Designing a minibinder against an MptE-like domain protein

The target is a bacterial 6-hydroxymethylpterin diphosphokinase MptE-like domain-containing protein.

Target sequence: MAVLNSQRATINPYRYATLELLRRLKWDLSAESWRSRDRLRSCLNKHSAQRAVIVCNGPSLLRSDLSLLRTAFTFGLNKINLLFAQSDFRPACIVSVNPFVIEQNQHFFNSTDIPLFLDSVGTRHVQARKNVTFLHSASQVKFARDCSISIYQGYTVTFVAMQLAFHMGFERVALIGCDHNFATKGPPNKTVLATAKDENHFDPKYFSDGMRWQLPDLSSSEAAYSLARVVFEEAGRKIVNCTEGGNLEVFERCRLKDFISA

Starting binder, the first reference: DRRRYRRMDGERIIIEILLLFLAFAFPSSNPKNERIVTELILAFVGDDVFYVDDDNGNFYIKDNDEDTIRKFFRFLFRLFR

Structure prediction before any mutation:
Amino acid sequence: MAVLNSQRATINPYRYATLELLRRLKWDLSAESWRSRDRLRSCLNKHSAQRAVIVCNGPSLLRSDLSLLRTAFTFGLNKINLLFAQSDFRPACIVSVNPFVIEQNQHFFNSTDIPLFLDSVGTRHVQARKNVTFLHSASQVKFARDCSISIYQGYTVTFVAMQLAFHMGFERVALIGCDHNFATKGPPNKTVLATAKDENHFDPKYFSDGMRWQLPDLSSSEAAYSLARVVFEEAGRKIVNCTEGGNLEVFERCRLKDFISA
Amino acid sequence: DRRRYRRMDGERIIIEILLLFLAFAFPSSNPKNERIVTELILAFVGDDVFYVDDDNGNFYIKDNDEDTIRKFFRFLFRLFR
Repeated sequence: MAVLNSQRATINPYRYATLELLRRLKWDLSAESWRSRDRLRSCLNKHSAQRAVIVCNGPSLLRSDLSLLRTAFTFGLNKINLLFAQSDFRPACIVSVNPFVIEQNQHFFNSTDIPLFLDSVGTRHVQARKNVTFLHSASQVKFARDCSISIYQGYTVTFVAMQLAFHMGFERVALIGCDHNFATKGPPNKTVLATAKDENHFDPKYFSDGMRWQLPDLSSSEAAYSLARVVFEEAGRKIVNCTEGGNLEVFERCRLKDFISA
Repeated sequence: DRRRYRRMDGERIIIEILLLFLAFAFPSSNPKNERIVTELILAFVGDDVFYVDDDNGNFYIKDNDEDTIRKFFRFLFRLFR
């Protein structure tokens, strides 16, 4: 998939382009691609002049006052449902594009009524339903202003949520729980076998014993975030970072309380 | 509206089939043409940025308001001239 683009450097560009076209055609011929595009088109600019919060899964999330989110549209990411055991917070939708995460979380994704935005690879694990929208991932760098055609994964699901927020028309978007610092070390995008305790997320069992996951590419994700900032600001919109602490400095910092009340 | 979107979705599939035909019927003896076809395919499948830039004949296809099919056929006619 597009997340593993490092393999692209060793493949003839003409053959690669042909394979991408075949993958796109296969998707476009499926009935679900037409239904998912219809769902995406139905939410295009639906939230103009409104605010959203993207709820990232870093350890700092537990220090944010989630009660402030009751009046905001919220994007949950990946395994945000692990928070449901200890919080009444429920996001307006959940985004997930990494195939390991979708497979690992498929029981929740197959049972929830919360709207889902999943990469189209997710059709392997998650049953198509009215609340499940599948996204086609582009292989080339972009920021999707209209997600009904494709999105770019941008090395982080947070970047996908930014594209969806733009697509839906949100004027101002806040990040919480985006620590942008990982305790596990190694080459970016390397698949690793999780230890018993996940020190990189709000729940120690997020990626735990025997689960496979991919190390983040923090510098490449900063490039993707910078693109998102430019596209938002060119449209007169803004992304702000309301994370308690953390190392992400691409976006102007703001207190969550002030973002919600402004 | 929904009818316009359904027509656009059908037209996209037609273009994808034509691009596949181009990719197989035009096995490259000319690296410039192979590069142009490669870039056209990748831009089309990505669709938010459609761009072909060739100092010796490049053109911009991206236009938010233009009919993608018309731009694609203009490009094809230029390839076959």

The structures and binding effects described here are all computed predictions; none is measured.

What happens when the binder takes glutamine in place of Arg12, isoleucine in place of Leu20, threonine in place of Val37 and leucine in place of Ile41? Arg12 lies near target Arg24, while the other three cover target Tyr14, Ala17, Leu21 and Leu22. The set is predicted to weaken binding greatly. No reliable pose emerges, so disrupted hydrophobic packing is only a guess.

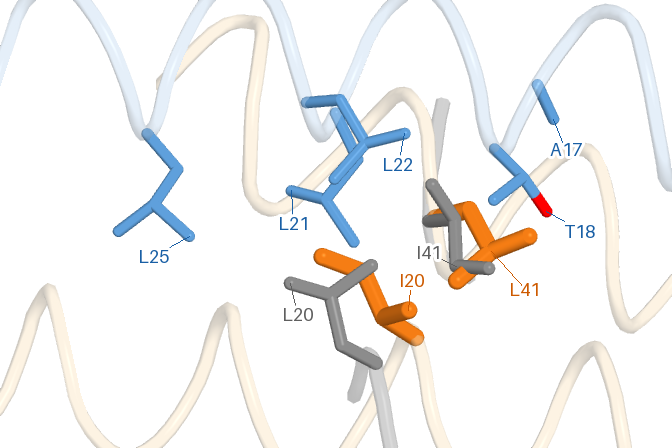
Binder Ile20 and Leu41 (orange) replace leucine and isoleucine (gray) near target Ala17, Leu21 and Leu22 (blue). Each close-up shows one of several predicted models, with close polar atoms joined by dashes; the discussion ignores those that don't recur across predictions.

How about threonine in place of Ile13, leucine in place of Glu34, methionine in place of Leu42 and isoleucine in place of Val45? Ile13 meets target Asp28, Leu29 and Trp34; the others, on the binder's second helix, meet target Tyr14, Tyr16, Ala17, Leu21 and Gln140. The predicted effect is strongly negative, and the binder's placement is too uncertain to show why.

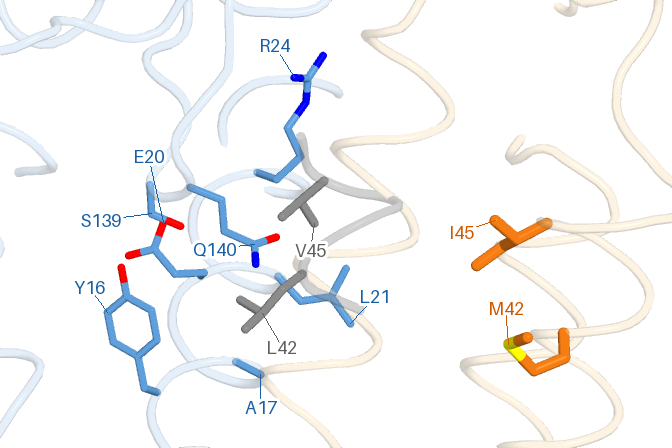
Binder Met42 and Ile45, overlaid on the reference pose, appear with target Tyr16, Ala17 and Leu21.

What follows from glycine in place of Tyr5, aspartate in place of Glu16, tyrosine in place of Phe26 and valine in place of Ile41? Tyr5 rests on target Arg41, Glu16 on target Leu21, Leu25 and Asp28, and Ile41 on target Ala17 and Leu21; Phe26 has no lasting partner. This design is inferior by the score. Gly5 hardly reaches the target, Asp16 loses target Leu21 and binder Ile17 loses target Leu25, suggesting that shorter side chains loosen the first helix's fit.

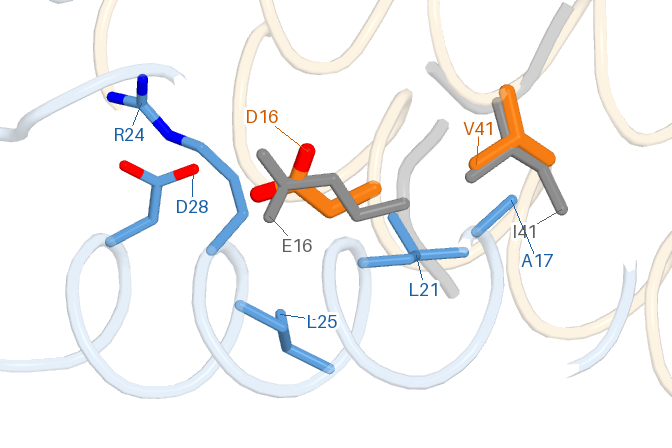
The binder's new Asp16 and Val41 appear with target Ala17, Leu21, Leu25 and Asp28.

What of histidine in place of Ile13, against target Leu29 and Trp34, with threonine in place of Val45, against target Leu21? The pair is expected to hurt badly, and yields no dependable pose. Both substitutions bring polar groups to hydrophobic contacts, a plausible cost.

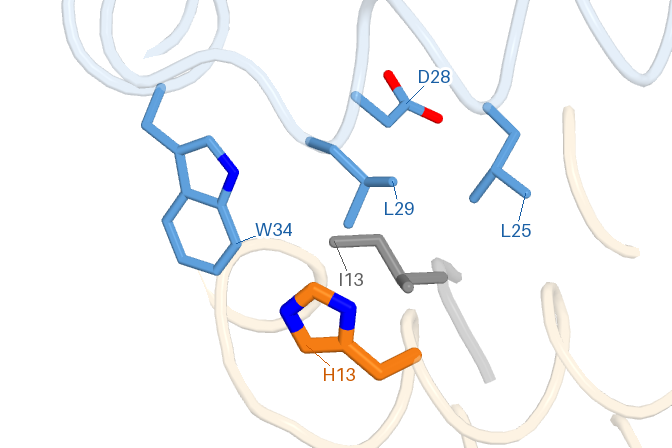
Histidine in place of binder Ile13 is overlaid on the reference pose near target Leu29 and Trp34.

How does the binder fare with histidine in place of Arg2, which forms a salt bridge with target Asp38, and leucine in place of Asp47, a loop residue touching target Ile149? Predicted binding is about the same, so the reference stands. Both contacts fade, which suggests neither is essential.

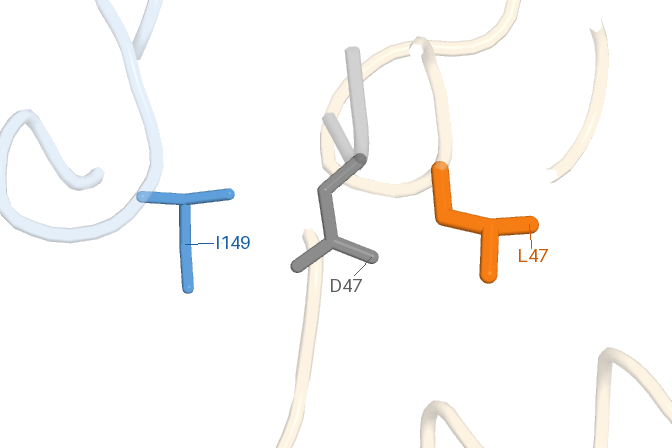
Leucine in place of binder Asp47 is shown with target Ile149.

And with valine in place of Thr38, beside target Pro13, and asparagine in place of Asp48, salt-bridged to target Lys142? The predicted effect is neutral, and neither is kept. Val38 adds target Tyr14 and Ala17 to its contacts, and Asn48 hydrogen-bonds to target Gln140, perhaps offsetting the lost bridge.

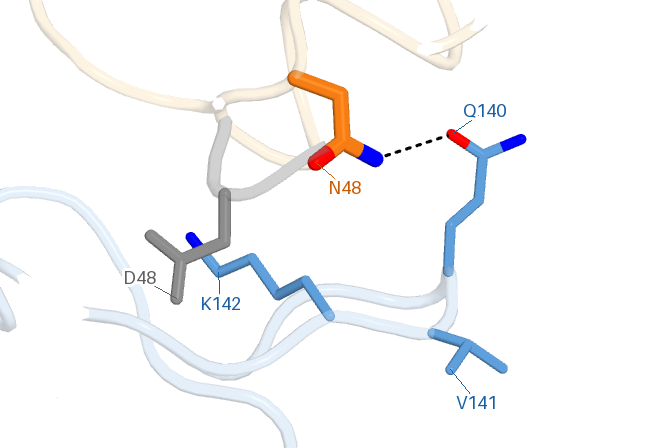
Asparagine in place of binder Asp48 appears with target Gln140 and Lys142, the old binder overlaid on the new pose.

What comes of alanine in place of Arg6, aspartate in place of Glu34, phenylalanine in place of Leu42 and leucine in place of Ala43? Arg6 lies against target Trp34, Glu34 against target Tyr14, and Leu42 against target Tyr16, Ala17 and Gln140, the last of which Ala43 grazes. The combination is predicted to destabilize the complex. Asp34 and Phe42 keep their partners, but Ala6 nearly loses its own, and binder Thr38 leaves target Pro13. Thinner packing may be responsible.

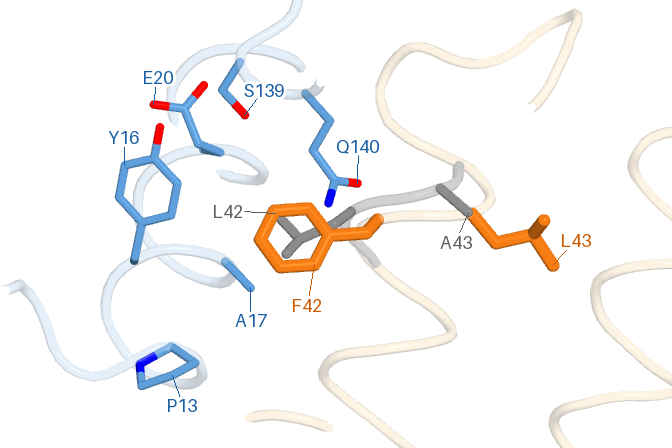
The binder's new Phe42 and Leu43 appear with target Tyr16, Ala17 and Gln140.

What about lysine in place of Pro27, in a loop, and isoleucine in place of Phe50, in a strand, where neither old residue steadily touches the target? The pair is predicted to strengthen binding, and this design becomes the reference. The pose shifts: Lys27 lies against target Tyr14 and hydrogen-bonds to it through the backbone, binder Leu19 reaches target Leu21, and binder Ile61 reaches target Val231 and Glu234. Removing proline frees a backbone NH and may let the loop adapt, though Ile50, without a lasting contact, could contribute indirectly.

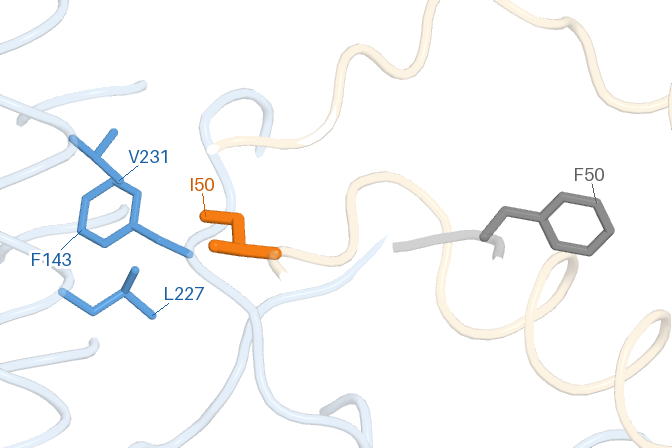
Isoleucine in place of binder Phe50 appears with target Phe143, Leu227 and Val231, the old binder overlaid on the new pose.

How does this reference respond to asparagine in place of Gly46, arginine in place of Asp48, aspartate in place of Val49 and phenylalanine in place of Val52? The first three only brush the target between Gln140 and Asp146, and Val52 has no regular partner. The design is superior by the score and becomes the reference. The pose shifts again and binder Ile61 loses its contacts, but Asn46 hydrogen-bonds with target Ser139, Gln140 and Lys142, and Arg48 with target Gln140. Polar groups probably suit this loop's available backbone and side chains, although no substitution is tested alone.

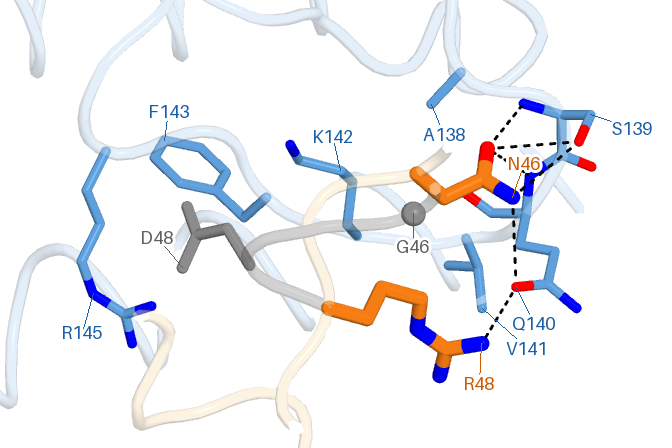
The binder's new Asn46 and Arg48 appear with target Ser139, Gln140 and Lys142.

What happens with glutamine in place of Glu34, on target Tyr14, and valine in place of Thr38, on target Pro13? They are expected neither to help nor to hurt, and the reference stays. Gln34 keeps its partner, so charge seems unnecessary there. Val38 moves to target Tyr14 and Ala17, while binder Arg12 loses a recently gained salt bridge to target Asp28.

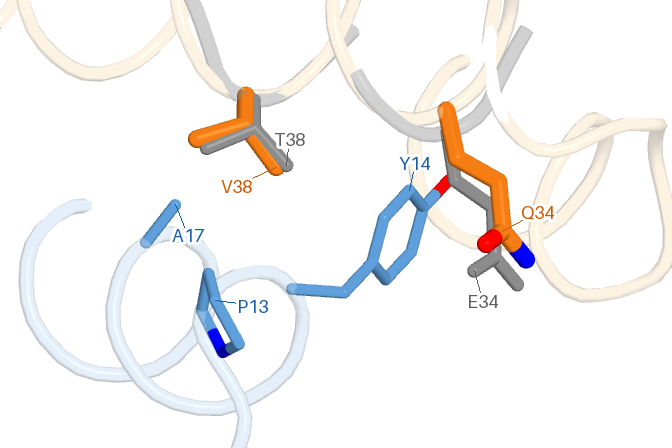
The binder's new Gln34 and Val38 appear with target Pro13, Tyr14 and Ala17.

What if glutamine in place of Glu34, still on target Tyr14, comes instead with glutamate in place of Met8, which lacks a stable contact? This is predicted to destabilize the complex severely. Glu8 gains a salt bridge to target Arg41, but the binder shifts, Gln34 only skims its partner, and binder Arg12 and Asp47 lose contacts. Since Gln34 is tolerated in the previous design, Glu8 may be drawing the binder out of position.

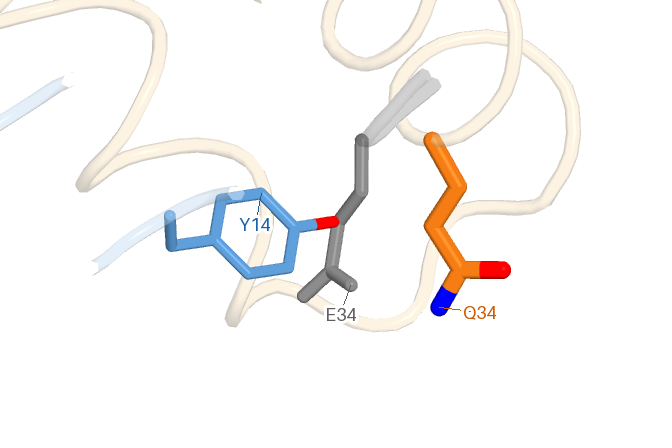
Glutamine in place of binder Glu34 is shown with target Tyr14.

What is the effect of aspartate in place of Glu16, which spans target Leu21, Leu25 and Asp28, with glutamine in place of Asn46, bonded to the target loop around Gln140? The predicted effect is negative. Gln46 still hydrogen-bonds to the loop, whereas Asp16 again loses target Leu21 and binder Ile17 again loses target Leu25. The repetition suggests that length matters at position 16.

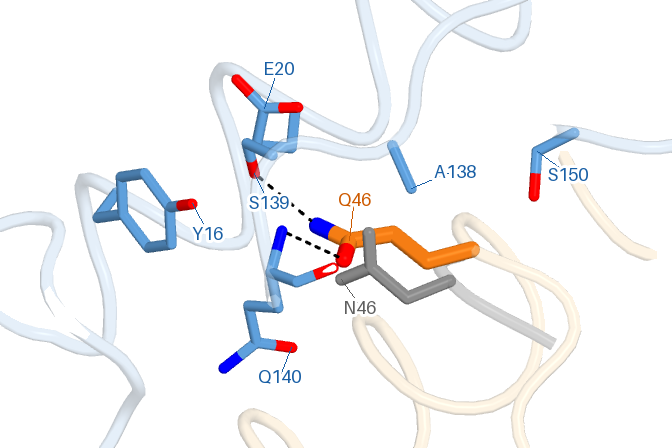
Glutamine in place of binder Asn46 appears with target Ser139, Gln140 and Ser150.

How about serine in place of Asp9, salt-bridged to target Arg37 and Arg41, and valine in place of Ile13, nestled against target Asp28, Leu29 and Trp34? Together they are predicted to weaken binding. Ser9 trades both bridges for a hydrogen bond to target Arg37, and Val13 falls short of target Trp34. Either loss could explain the result.

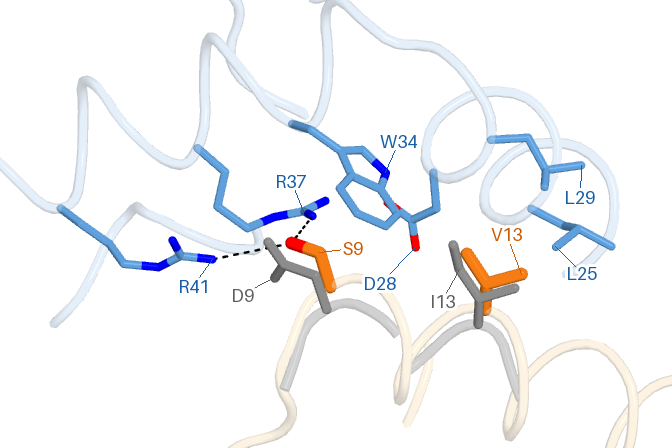
The binder's new Ser9 and Val13 appear with target Leu29, Trp34, Arg37 and Arg41.

What follows from tryptophan in place of Tyr5, leucine in place of Phe24, and methionine in place of both Lys27 and Leu42? Tyr5 meets target Arg41, Phe24 grazes target Tyr14, Lys27 bonds to that tyrosine, and Leu42 covers target Tyr16, Ala17 and Glu20. The design is about level by the score and is not adopted. These contacts all survive, probably because a backbone bond needs no lysine and the other replacements remain bulky and hydrophobic.

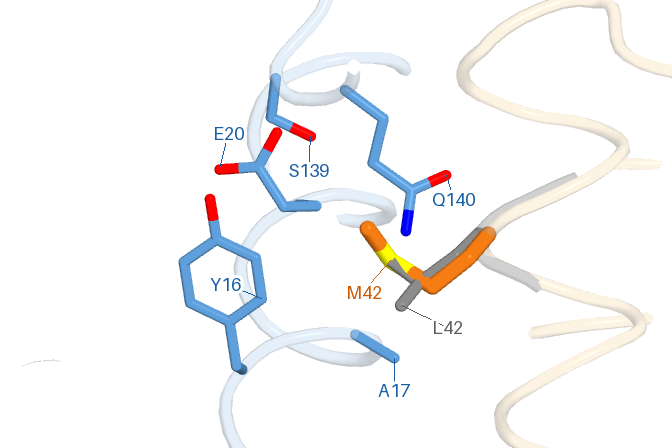
Methionine in place of binder Leu42 appears with target Tyr16, Ala17, Glu20 and Gln140.

What comes of methionine in place of Ile13, against target Asp28, Leu29 and Trp34, and phenylalanine in place of Leu19, against target Leu21? The pair is expected to hurt. Both keep the same partners, so the contacts do not explain why.

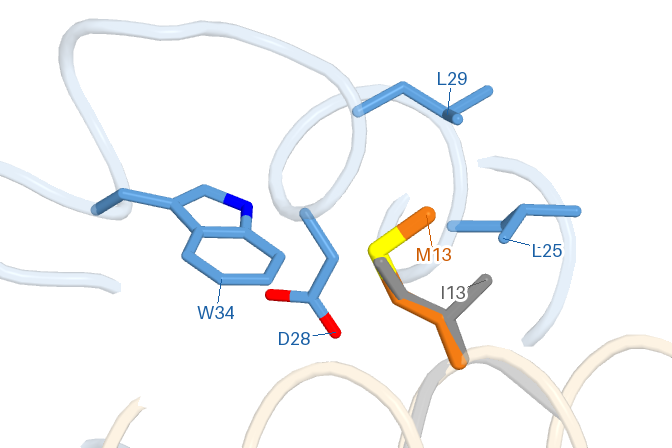
Methionine in place of binder Ile13 appears with target Asp28, Leu29 and Trp34.

The best design overall carries Lys27, Asn46, Arg48, Asp49, Ile50 and Phe52. It is far superior to the start by the score, with a confidently predicted interface.

Final binder: DRRRYRRMDGERIIIEILLLFLAFAFKSSNPKNERIVTELILAFVNDRDIYFDDDNGNFYIKDNDEDTIRKFFRFLFRLFR

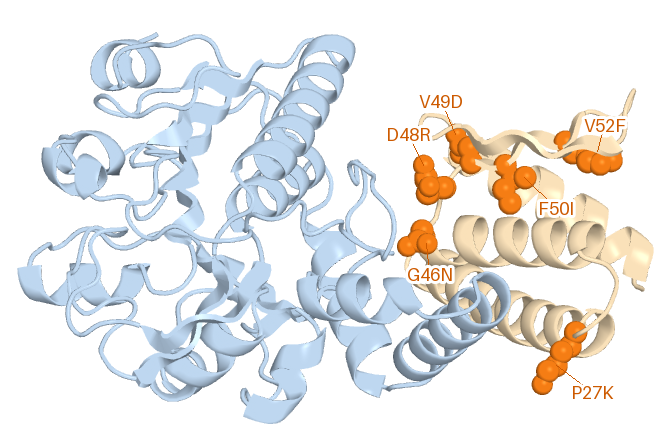
The final complex shows the target in pale blue and the binder in pale orange, with substituted side chains as orange spheres.

The predictions favor a hydrophobic binder face, with Ile13, Ile17, Leu19, Leu20, Val37, Ile41, Leu42 and Val45 covering the target's helical surface from Tyr14 to Trp34. Around it, they favor an acid at binder position 9 for target Arg37 and Arg41, glutamate's reach at 16, a backbone at 27 able to bond with target Tyr14, and hydrogen-bonding side chains at 46 and 48 for the target loop around Gln140. Because substitutions come in groups, the cautions are inferences: avoid replacing binder Ile13, shortening Glu16, making the hydrophobic face polar or adding an acid at position 8.